Designing an antibody Fv against a DUF5348 domain

The starting design is an antibody Fv, with heavy chain (HC) and light chain (LC) variable domains, set against strands and loops of a DUF5348 domain-containing protein from Eubacteriales. Every structure and outcome here is computed, and nothing has been measured.

Target: MKKALQIEYEPERDRLTLDGWDIHCGQPLEVLLPDQLNGGTWREISIEYSYAKGWYIPGHQEVNPIGLWAREREV

Starting design: VH: EVQLVQSGAEVKKPGESLKISCKGSGYTFTDYDIHWVRQAPGQRLEWMGSIDTDDGAPAYNQKFKDRFVFSLDTSVSTAYLQISSLKAEDTAVYYCARQNNQFLLYWGQGTTVTVSS VL: DIQMTQSPSSVSASVGDRVTITCSASQGIGFRLNWYQQKPGKAPKLLIYHVNNLLSGVPSRFSGSGSGTDFTLTISSLQPEDFATYYCQYLYEDLATFGGGTKLEIK

Folding the sequences together gives this model.
Amino acid sequence: MKKALQIEYEPERDRLTLDGWDIHCGQPLEVLLPDQLNGGTWREISIEYSYAKGWYIPGHQEVNPIGLWAREREV
Amino acid sequence: EVQLVQSGAEVKKPGESLKISCKGSGYTFTDYDIHWVRQAPGQRLEWMGSIDTDDGAPAYNQKFKDRFVFSLDTSVSTAYLQISSLKAEDTAVYYCARQNNQFLLYWGQGTTVTVSS
Amino acid sequence: DIQMTQSPSSVSASVGDRVTITCSASQGIGFRLNWYQQKPGKAPKLLIYHVNNLLSGVPSRFSGSGSGTDFTLTISSLQPEDFATYYCQYLYEDLATFGGGTKLEIK
């Protein structure tokens, strides 16, 4: 199982990072999304950017990517 | 270093016009929207609107849809606020600010406008 | 569309006091709530973004909390340099709204 880390954000660079590496738009990640039963569910997602929405997860715009538990997808 | 530098203070009479500049430096100007915020003496902050620095599309607070025009000159990394038909109630400090990820991190120093007879 | 109601409008407190400022949105805004500090004659300064993220260089006595419609800025031990007006702010999709502000005066 890949190590899970929290997504960090660098306000001055306006960049999300995982384990010190920049997260790119469209990069596949697994993130722990909150759910009602088990403290969350791991989902494969990508993170996108727009000026109107900032950094966001398509289909999960109520979830802030900053601080979310994430891991690289197993290939 | 990211900076927003605004044009200097203005003293005007009612009916005149003015144009405030906000020059961004230390970053790619067209990557981040510019917001305009007004503060009359002793009053709260008022959001006036924003301008998309990539395509020049403004979004105005309904209160400021008349007499206030946002524009850009991207060749010199500058946003402008134009106020026409000035009224005494336009006396205020006007700030520009750069949007980062849905917050305003960098602010100009403010431009004081005084409109008096 | 979204209105931000901030309370109290002013507060007097002593150095060392715990101060709490609240901000209510007219509808749910998720994490899209920011806090700014403004000292007289100066531009506002961002303190906290997205409810509870402290900007680098902001003292750890500042904290933010809340969800949905109700949000709080807390100063755990007031210092003399904390005299200022504090604003909450919603910002999403090119629209922004500031709260009415809370003026913090030291007694």

Numbering runs sequentially along each chain rather than following an antibody scheme. The HC's third loop lies across target Y9, P11, Y51, K53 and W55, with several hydrogen bonds to the target's backbone. LC framework residue Y49 shares the Y9 and P11 patch, while LC F31, R32 and H50 meet the target loop from Q61 to N64. Each mutant is built on, and compared with, the best design so far.

The first mutant is LC Y49E, replacing a tyrosine that packs on target Y9 and P11. The substitution is computed to be strongly unfavorable, and no reliable binding pose emerges. Glutamate probably suits this patch poorly because it puts a charge where an aromatic ring covered two largely nonpolar side chains.

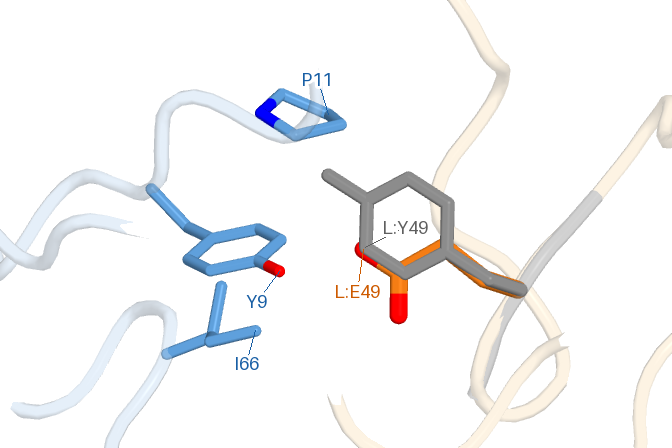
LC Y49E, overlaid on the starting pose near target Y9, P11 and I66, with the old side chain gray, the new one orange and target residues blue. Each close-up shows one of several predicted models, with close polar atoms joined by dashes; only those that persist from model to model count as bonds in the text.

Next, LC F31V is paired with LC D94L. The phenylalanine rests on target E62, V63 and N64, whereas the aspartate has no consistent contact. This pair is computed to be very unfavorable, leaving the Fv's position uncertain. Valine may be too short to span that loop, though the leucine could also be responsible.

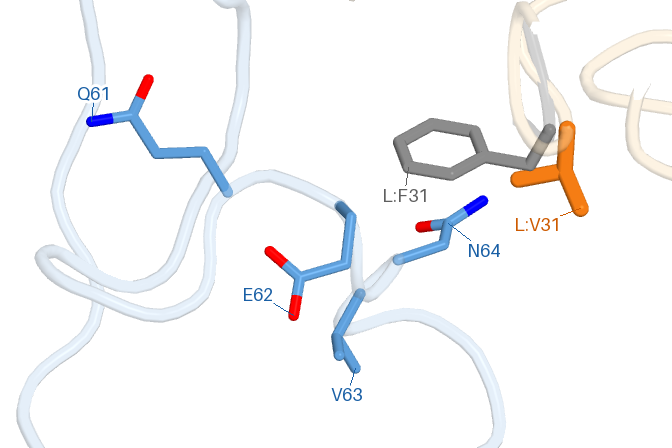
LC F31V beside target Q61, E62, V63 and N64.

HC F103 packs on target Y9, and the mutant HC F103V with LC D94N changes it along with the free aspartate. The result is computed to be unfavorable. Valine makes no lasting contact, the asparagine only grazes target Y51, and HC Q99 loses its hydrogen bond to the Y51 backbone. Removing the ring from Y9 is a plausible cause, although it is not tested alone.

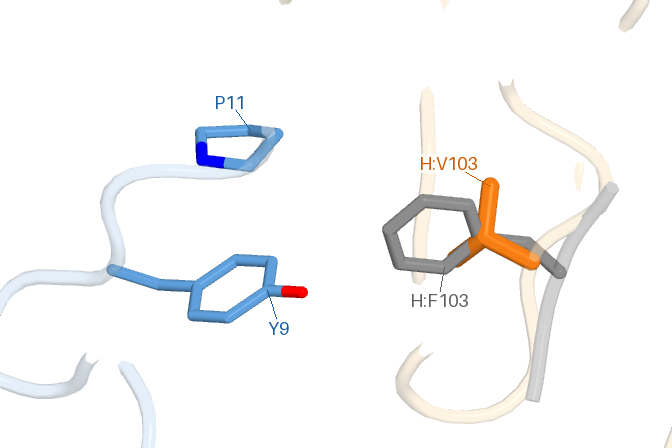
HC F103V with target Y9 and P11.

Another mutant combines HC N101Q, LC R32M and LC E93D. HC N101 packs on target Y9 and W55 and hydrogen-bonds to the W55 backbone. LC R32 bonds to the backbone of target Q61 and forms a salt bridge with E62, while LC E93 touches target A52 and pairs with it backbone to backbone. Together the substitutions are computed to be highly unfavorable, with no dependable pose. A longer amide may miss its backbone partner, and methionine cannot reproduce arginine's polar contacts, but these effects cannot be separated.

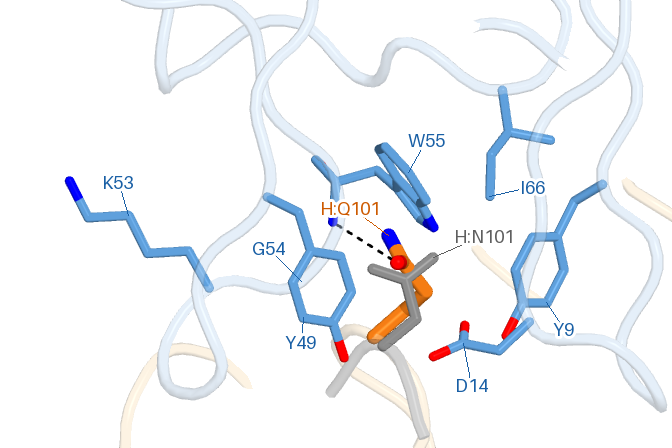
HC N101Q among target Y9, Y49, K53, G54 and W55.

HC D54E, LC F31L and LC Y49R alter residues that lie, respectively, on target Y51, on E62 to N64, and on Y9 and P11. This mutant is computed to be severely unfavorable, and the model cannot place it with confidence. It removes two aromatic rings from the interface, and either loss might be enough.

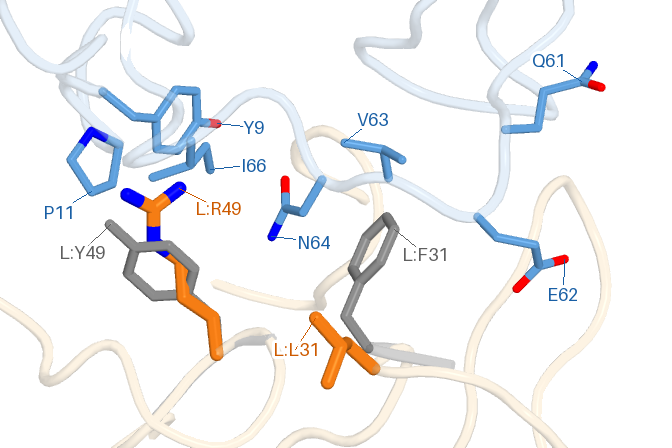
LC Y49R and F31L, overlaid on the starting pose near target Y9, P11 and Q61 to N64.

LC Y49V puts a small nonpolar side chain in place of the tyrosine on target Y9 and P11. On its own it is computed to be strongly unfavorable, again without a settled pose. Since valine is uncharged, charge is unlikely to be the whole problem at this position. The patch seems to need a ring's reach and flat surface.

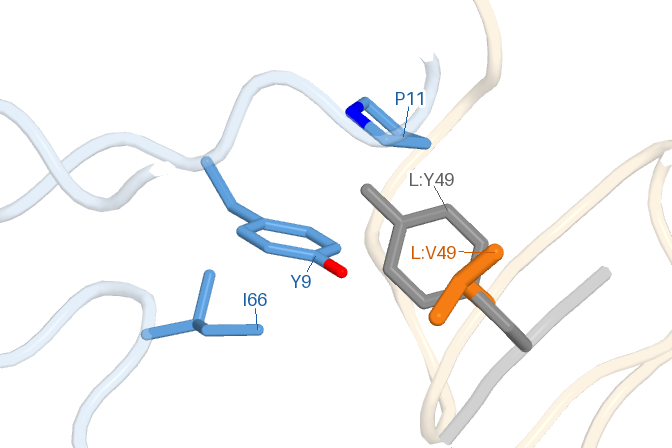
LC Y49V near target Y9, P11 and I66.

HC F103Y adds a hydroxyl to the ring that packs on target Y9. The change is computed to be unfavorable. Tyrosine keeps the packing and forms hydrogen bonds to Y9 and the backbone of target P11, but HC L105 loses contact with P11. The new bonds may not repay the cost of burying a hydroxyl and disturbing a neighbor.

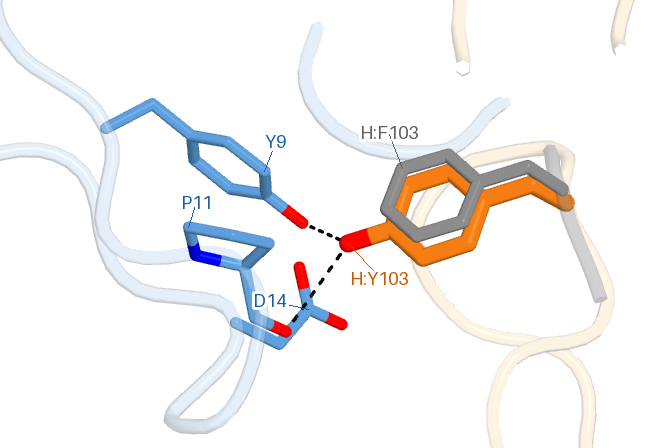
HC F103Y with target Y9, P11 and D14.

The next mutant carries HC N100D, HC N101D and LC H50F. The asparagines hydrogen-bond to the target backbone at P11 and W55, respectively, and the histidine bonds to target N64. The combination is computed to be very unfavorable and yields no trustworthy pose. All the replacements remove side-chain hydrogen-bond donors, and the aspartates bring negative charge near target D14, so several explanations fit.

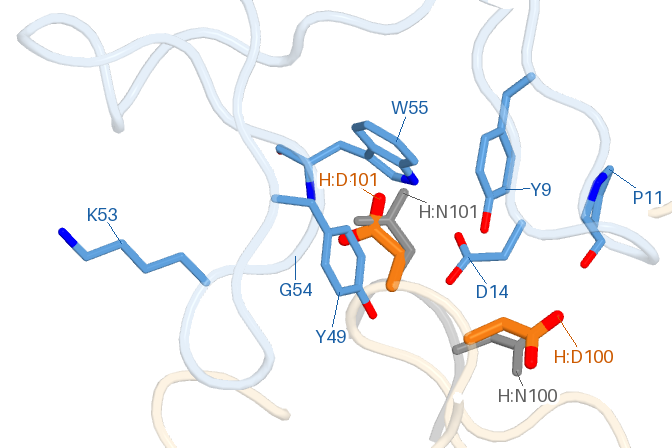
HC N100D and N101D near target Y9, P11, D14 and W55.

HC N101F comes with LC Y92Q and LC D94W. Here the old asparagine sits against target Y9 and W55, the tyrosine packs on target K53, and the aspartate has no regular partner. A large unfavorable change is computed, and no convincing pose is found. Phenylalanine may crowd the asparagine's site and cannot make its side-chain hydrogen bond, though both LC substitutions remain suspects.

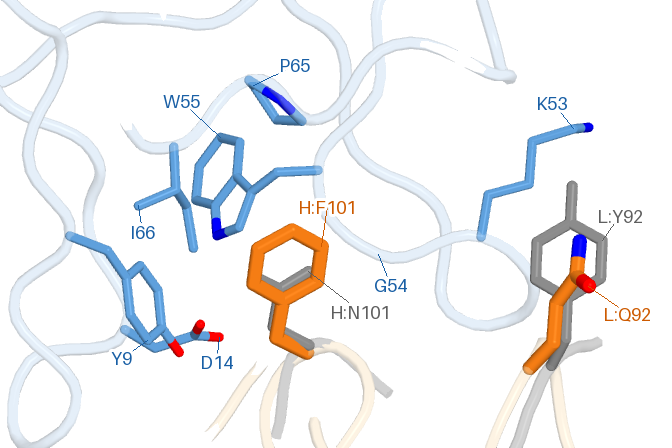
HC N101F and LC Y92Q with target Y9, K53, G54 and W55.

HC Q102T shortens a residue that packs on target K53 and hydrogen-bonds to its backbone. It is computed to be favorable, and this mutant becomes the best design so far. Threonine keeps the packing without the bond. Elsewhere, the HC N101 backbone bonds to target D14, HC F103 reaches target P11, and LC Y92 bonds to target Q61. Lost are the packing of HC L105 on P11, that of LC E93 on target A52, and the LC R32 salt bridge. A compact, branched side chain may let the loop seat better, though this mixed exchange of contacts does not establish why.

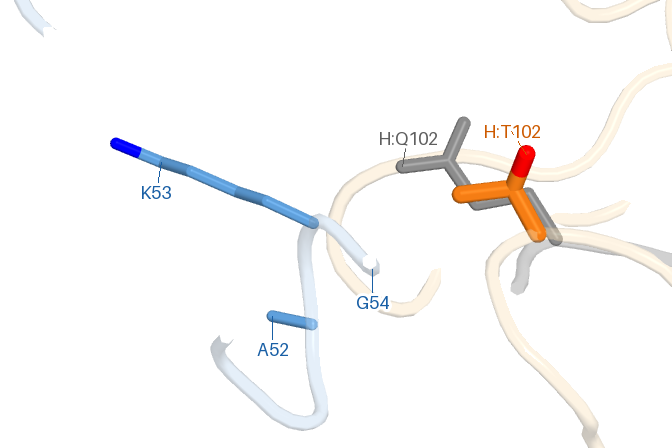
HC Q102T beside target A52, K53 and G54.

On that background come HC N100T and LC E93D. The asparagine bonds to the backbone of target P11 and packs on D14, while the glutamate pairs with the backbone of target A52 and now packs on K53. The pair is computed to be favorable, and both are carried forward. Threonine retains only the D14 packing, and aspartate keeps the glutamate's contacts. HC L105 returns to P11, while HC N101 loses its bond to D14. Shorter side chains may fit more snugly, but neither can take the credit alone. Evidently LC E93D can be accommodated, which points suspicion at its earlier companions, HC N101Q and LC R32M.

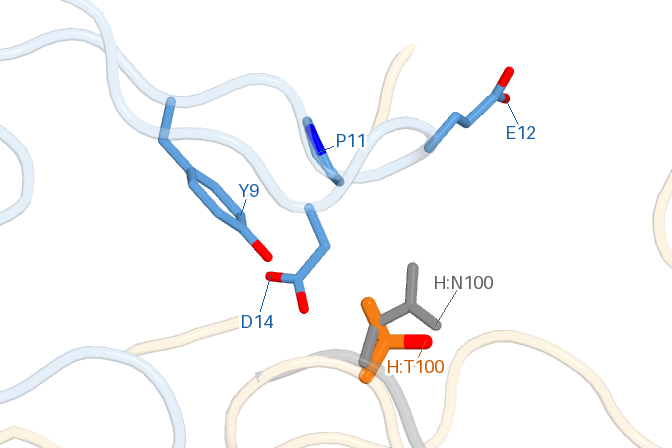
HC N100T near target Y9, P11, E12 and D14.

HC A57E changes a second-loop residue with no stable target contact. It is computed to be roughly neutral and is not kept. The glutamate finds no partner either, probably because it lies too far from the target.

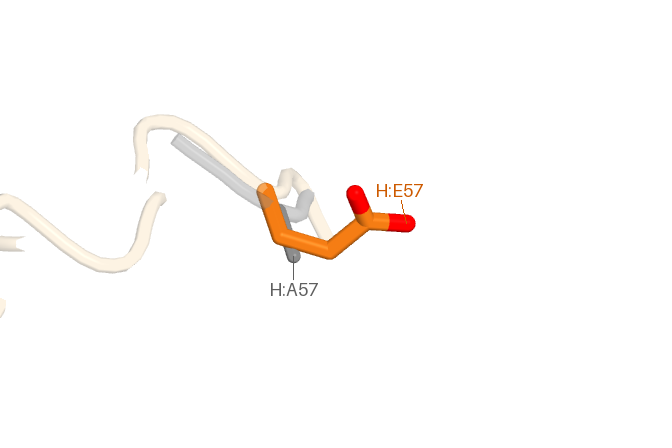
HC A57E, with no target residue close enough to be drawn.

HC D54N, LC Y92F and LC D94N are tried together. HC D54 packs on target Y51, LC Y92 packs on target K53 and bonds to Q61, and LC D94 brushes target A52. The computed effect is negligible, so the best design so far stands. The asparagines keep the aspartates' contacts, and phenylalanine packs on both K53 and Q61. This suggests that the tyrosine's hydroxyl and the two charges are dispensable.

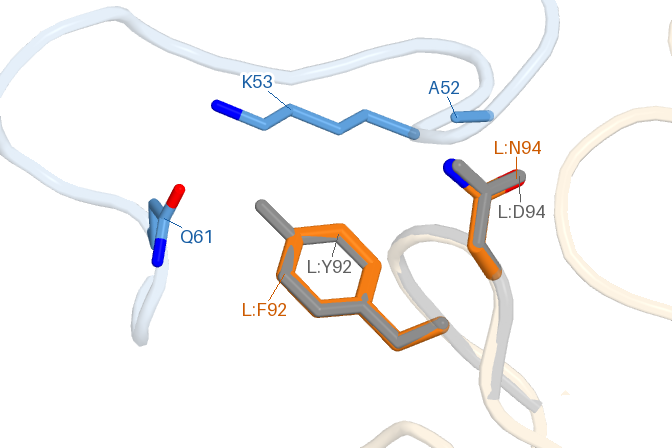
LC Y92F and D94N with target A52, K53 and Q61.

LC I29R and LC Y92R replace an isoleucine with no steady contact and the tyrosine on target K53 and Q61. This mutant is computed to be strongly unfavorable. LC R92 forms a salt bridge with target E62, which LC R29 just grazes. The HC D31 backbone gains a bond to target Y51, and LC R32 gains one to the K53 backbone. However, HC D54 leaves Y51, HC L105 leaves target E12, and LC H50 loses its bond to target N64. The salt bridge apparently cannot offset the missing ring on K53, or possible disruption of the LC's first loop by the other arginine.

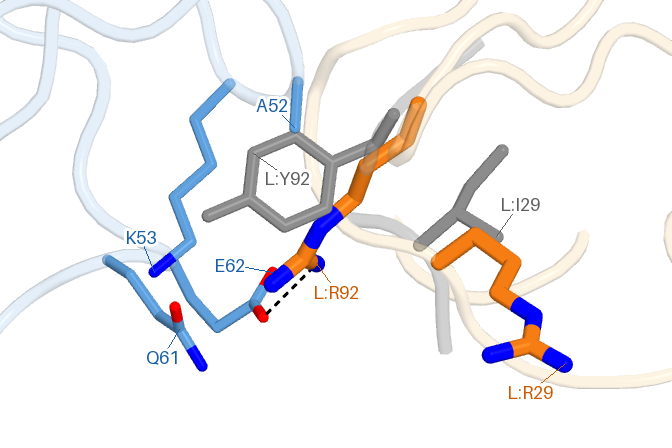
LC Y92R and I29R near target A52, K53, Q61 and E62.

LC N53K lengthens a residue that only skims target I66. The substitution is computed to be about neutral and is set aside. Lysine packs on I66, presumably through its hydrocarbon stem, and HC Y32 gains a hydrogen bond to target D14, yet these additions bring no clear predicted benefit.

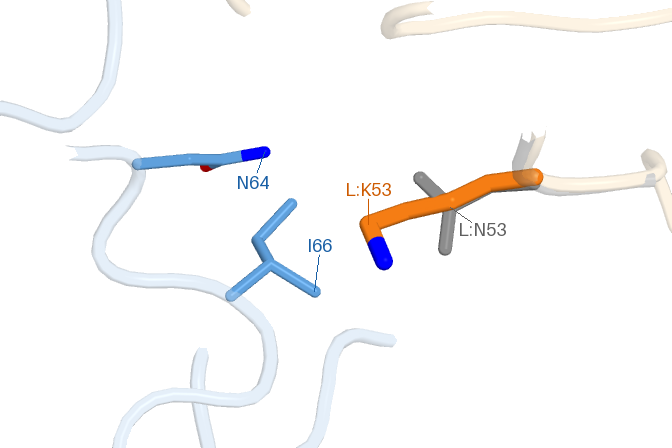
LC N53K beside target N64 and I66.

LC N53K then returns with HC D33A and HC D52E. Both aspartates lightly touch target Y51, HC D33 also brushes A52, and the asparagine is at the edge of target I66. The combination is computed to be favorable, and all three enter the best design so far. HC A33 and E52 pack on Y51, and the backbones of HC T30 and D54 hydrogen-bond to it. The lysine lies on I66, HC N101 gains packing on target W55, and HC L105 leaves target E12. Because the lysine alone did little, the HC pair probably matters, perhaps by trading a charge for a methyl group beside the Y51 ring and extending a side chain along it.

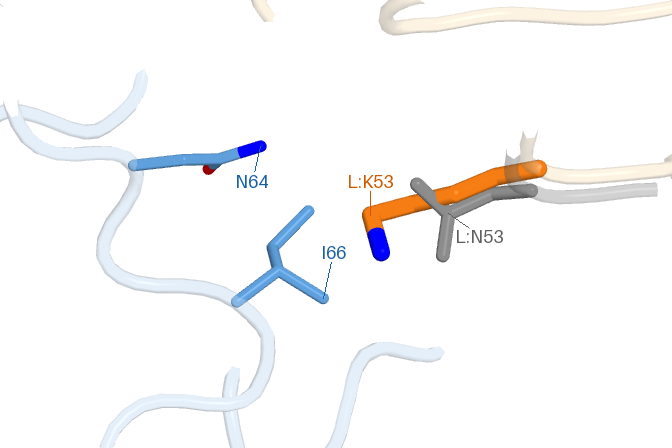
LC N53K in the triple mutant, with target N64 and I66.

HC F103H, HC Y106A and LC Y49F change the ring on target Y9, a tyrosine that brushes target E12, and the ring on Y9 and P11. The mutant is computed to be unfavorable and is dropped. Histidine and phenylalanine preserve the packing, while alanine makes no steady contact. The contacts do not explain the result well, though a more polar ring at HC 103 would fit the earlier result with tyrosine.

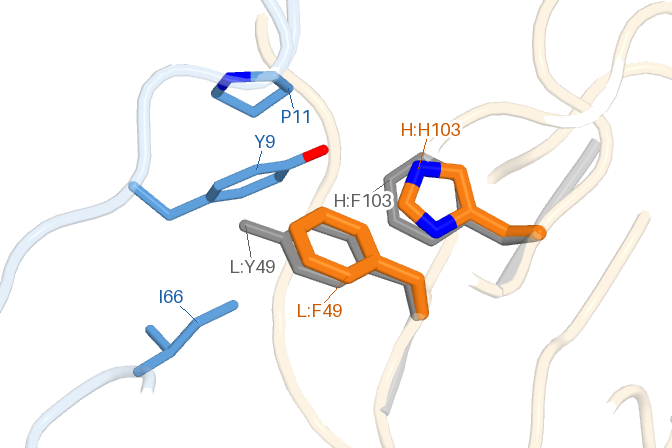
LC Y49F and HC F103H near target Y9, P11 and I66.

The best design overall carries HC D33A, D52E, N100T and Q102T with LC N53K and E93D. It is computed to be far more favorable than the start, and its interface is predicted with confidence.

Final design: VH: EVQLVQSGAEVKKPGESLKISCKGSGYTFTDYAIHWVRQAPGQRLEWMGSIETDDGAPAYNQKFKDRFVFSLDTSVSTAYLQISSLKAEDTAVYYCARQTNTFLLYWGQGTTVTVSS VL: DIQMTQSPSSVSASVGDRVTITCSASQGIGFRLNWYQQKPGKAPKLLIYHVNKLLSGVPSRFSGSGSGTDFTLTISSLQPEDFATYYCQYLYDDLATFGGGTKLEIK

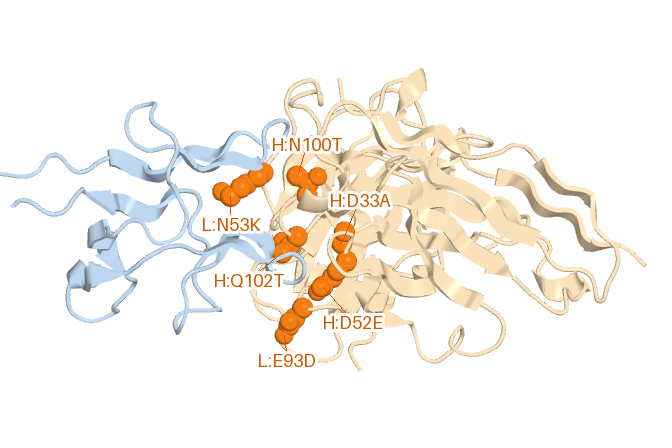
The final complex, with the target pale blue, the binder pale orange and side chains that differ from the start as orange spheres.

For this target, the predictions favor aromatic cover over Y9 and P11, with tyrosine at LC 49 and phenylalanine at HC 103. They favor compact threonine at HC 102 against target K53 and, as part of a pair, threonine at HC 100 with aspartate at LC 93. Around target Y51, the preferred arrangement has alanine at HC 33 and glutamate at HC 52, supported by hydrogen bonds from the binder's backbone.

On weaker evidence from combined substitutions, they also favor keeping asparagine at HC 101 by target Y9 and W55, a ring at LC 92 on target K53, and LC F31, R32 and H50 along the target's Q61 to N64 loop. They argue against charged or small residues at LC 49, smaller or more polar ones at HC 103, and giving up established packing for an extra hydrogen bond or salt bridge.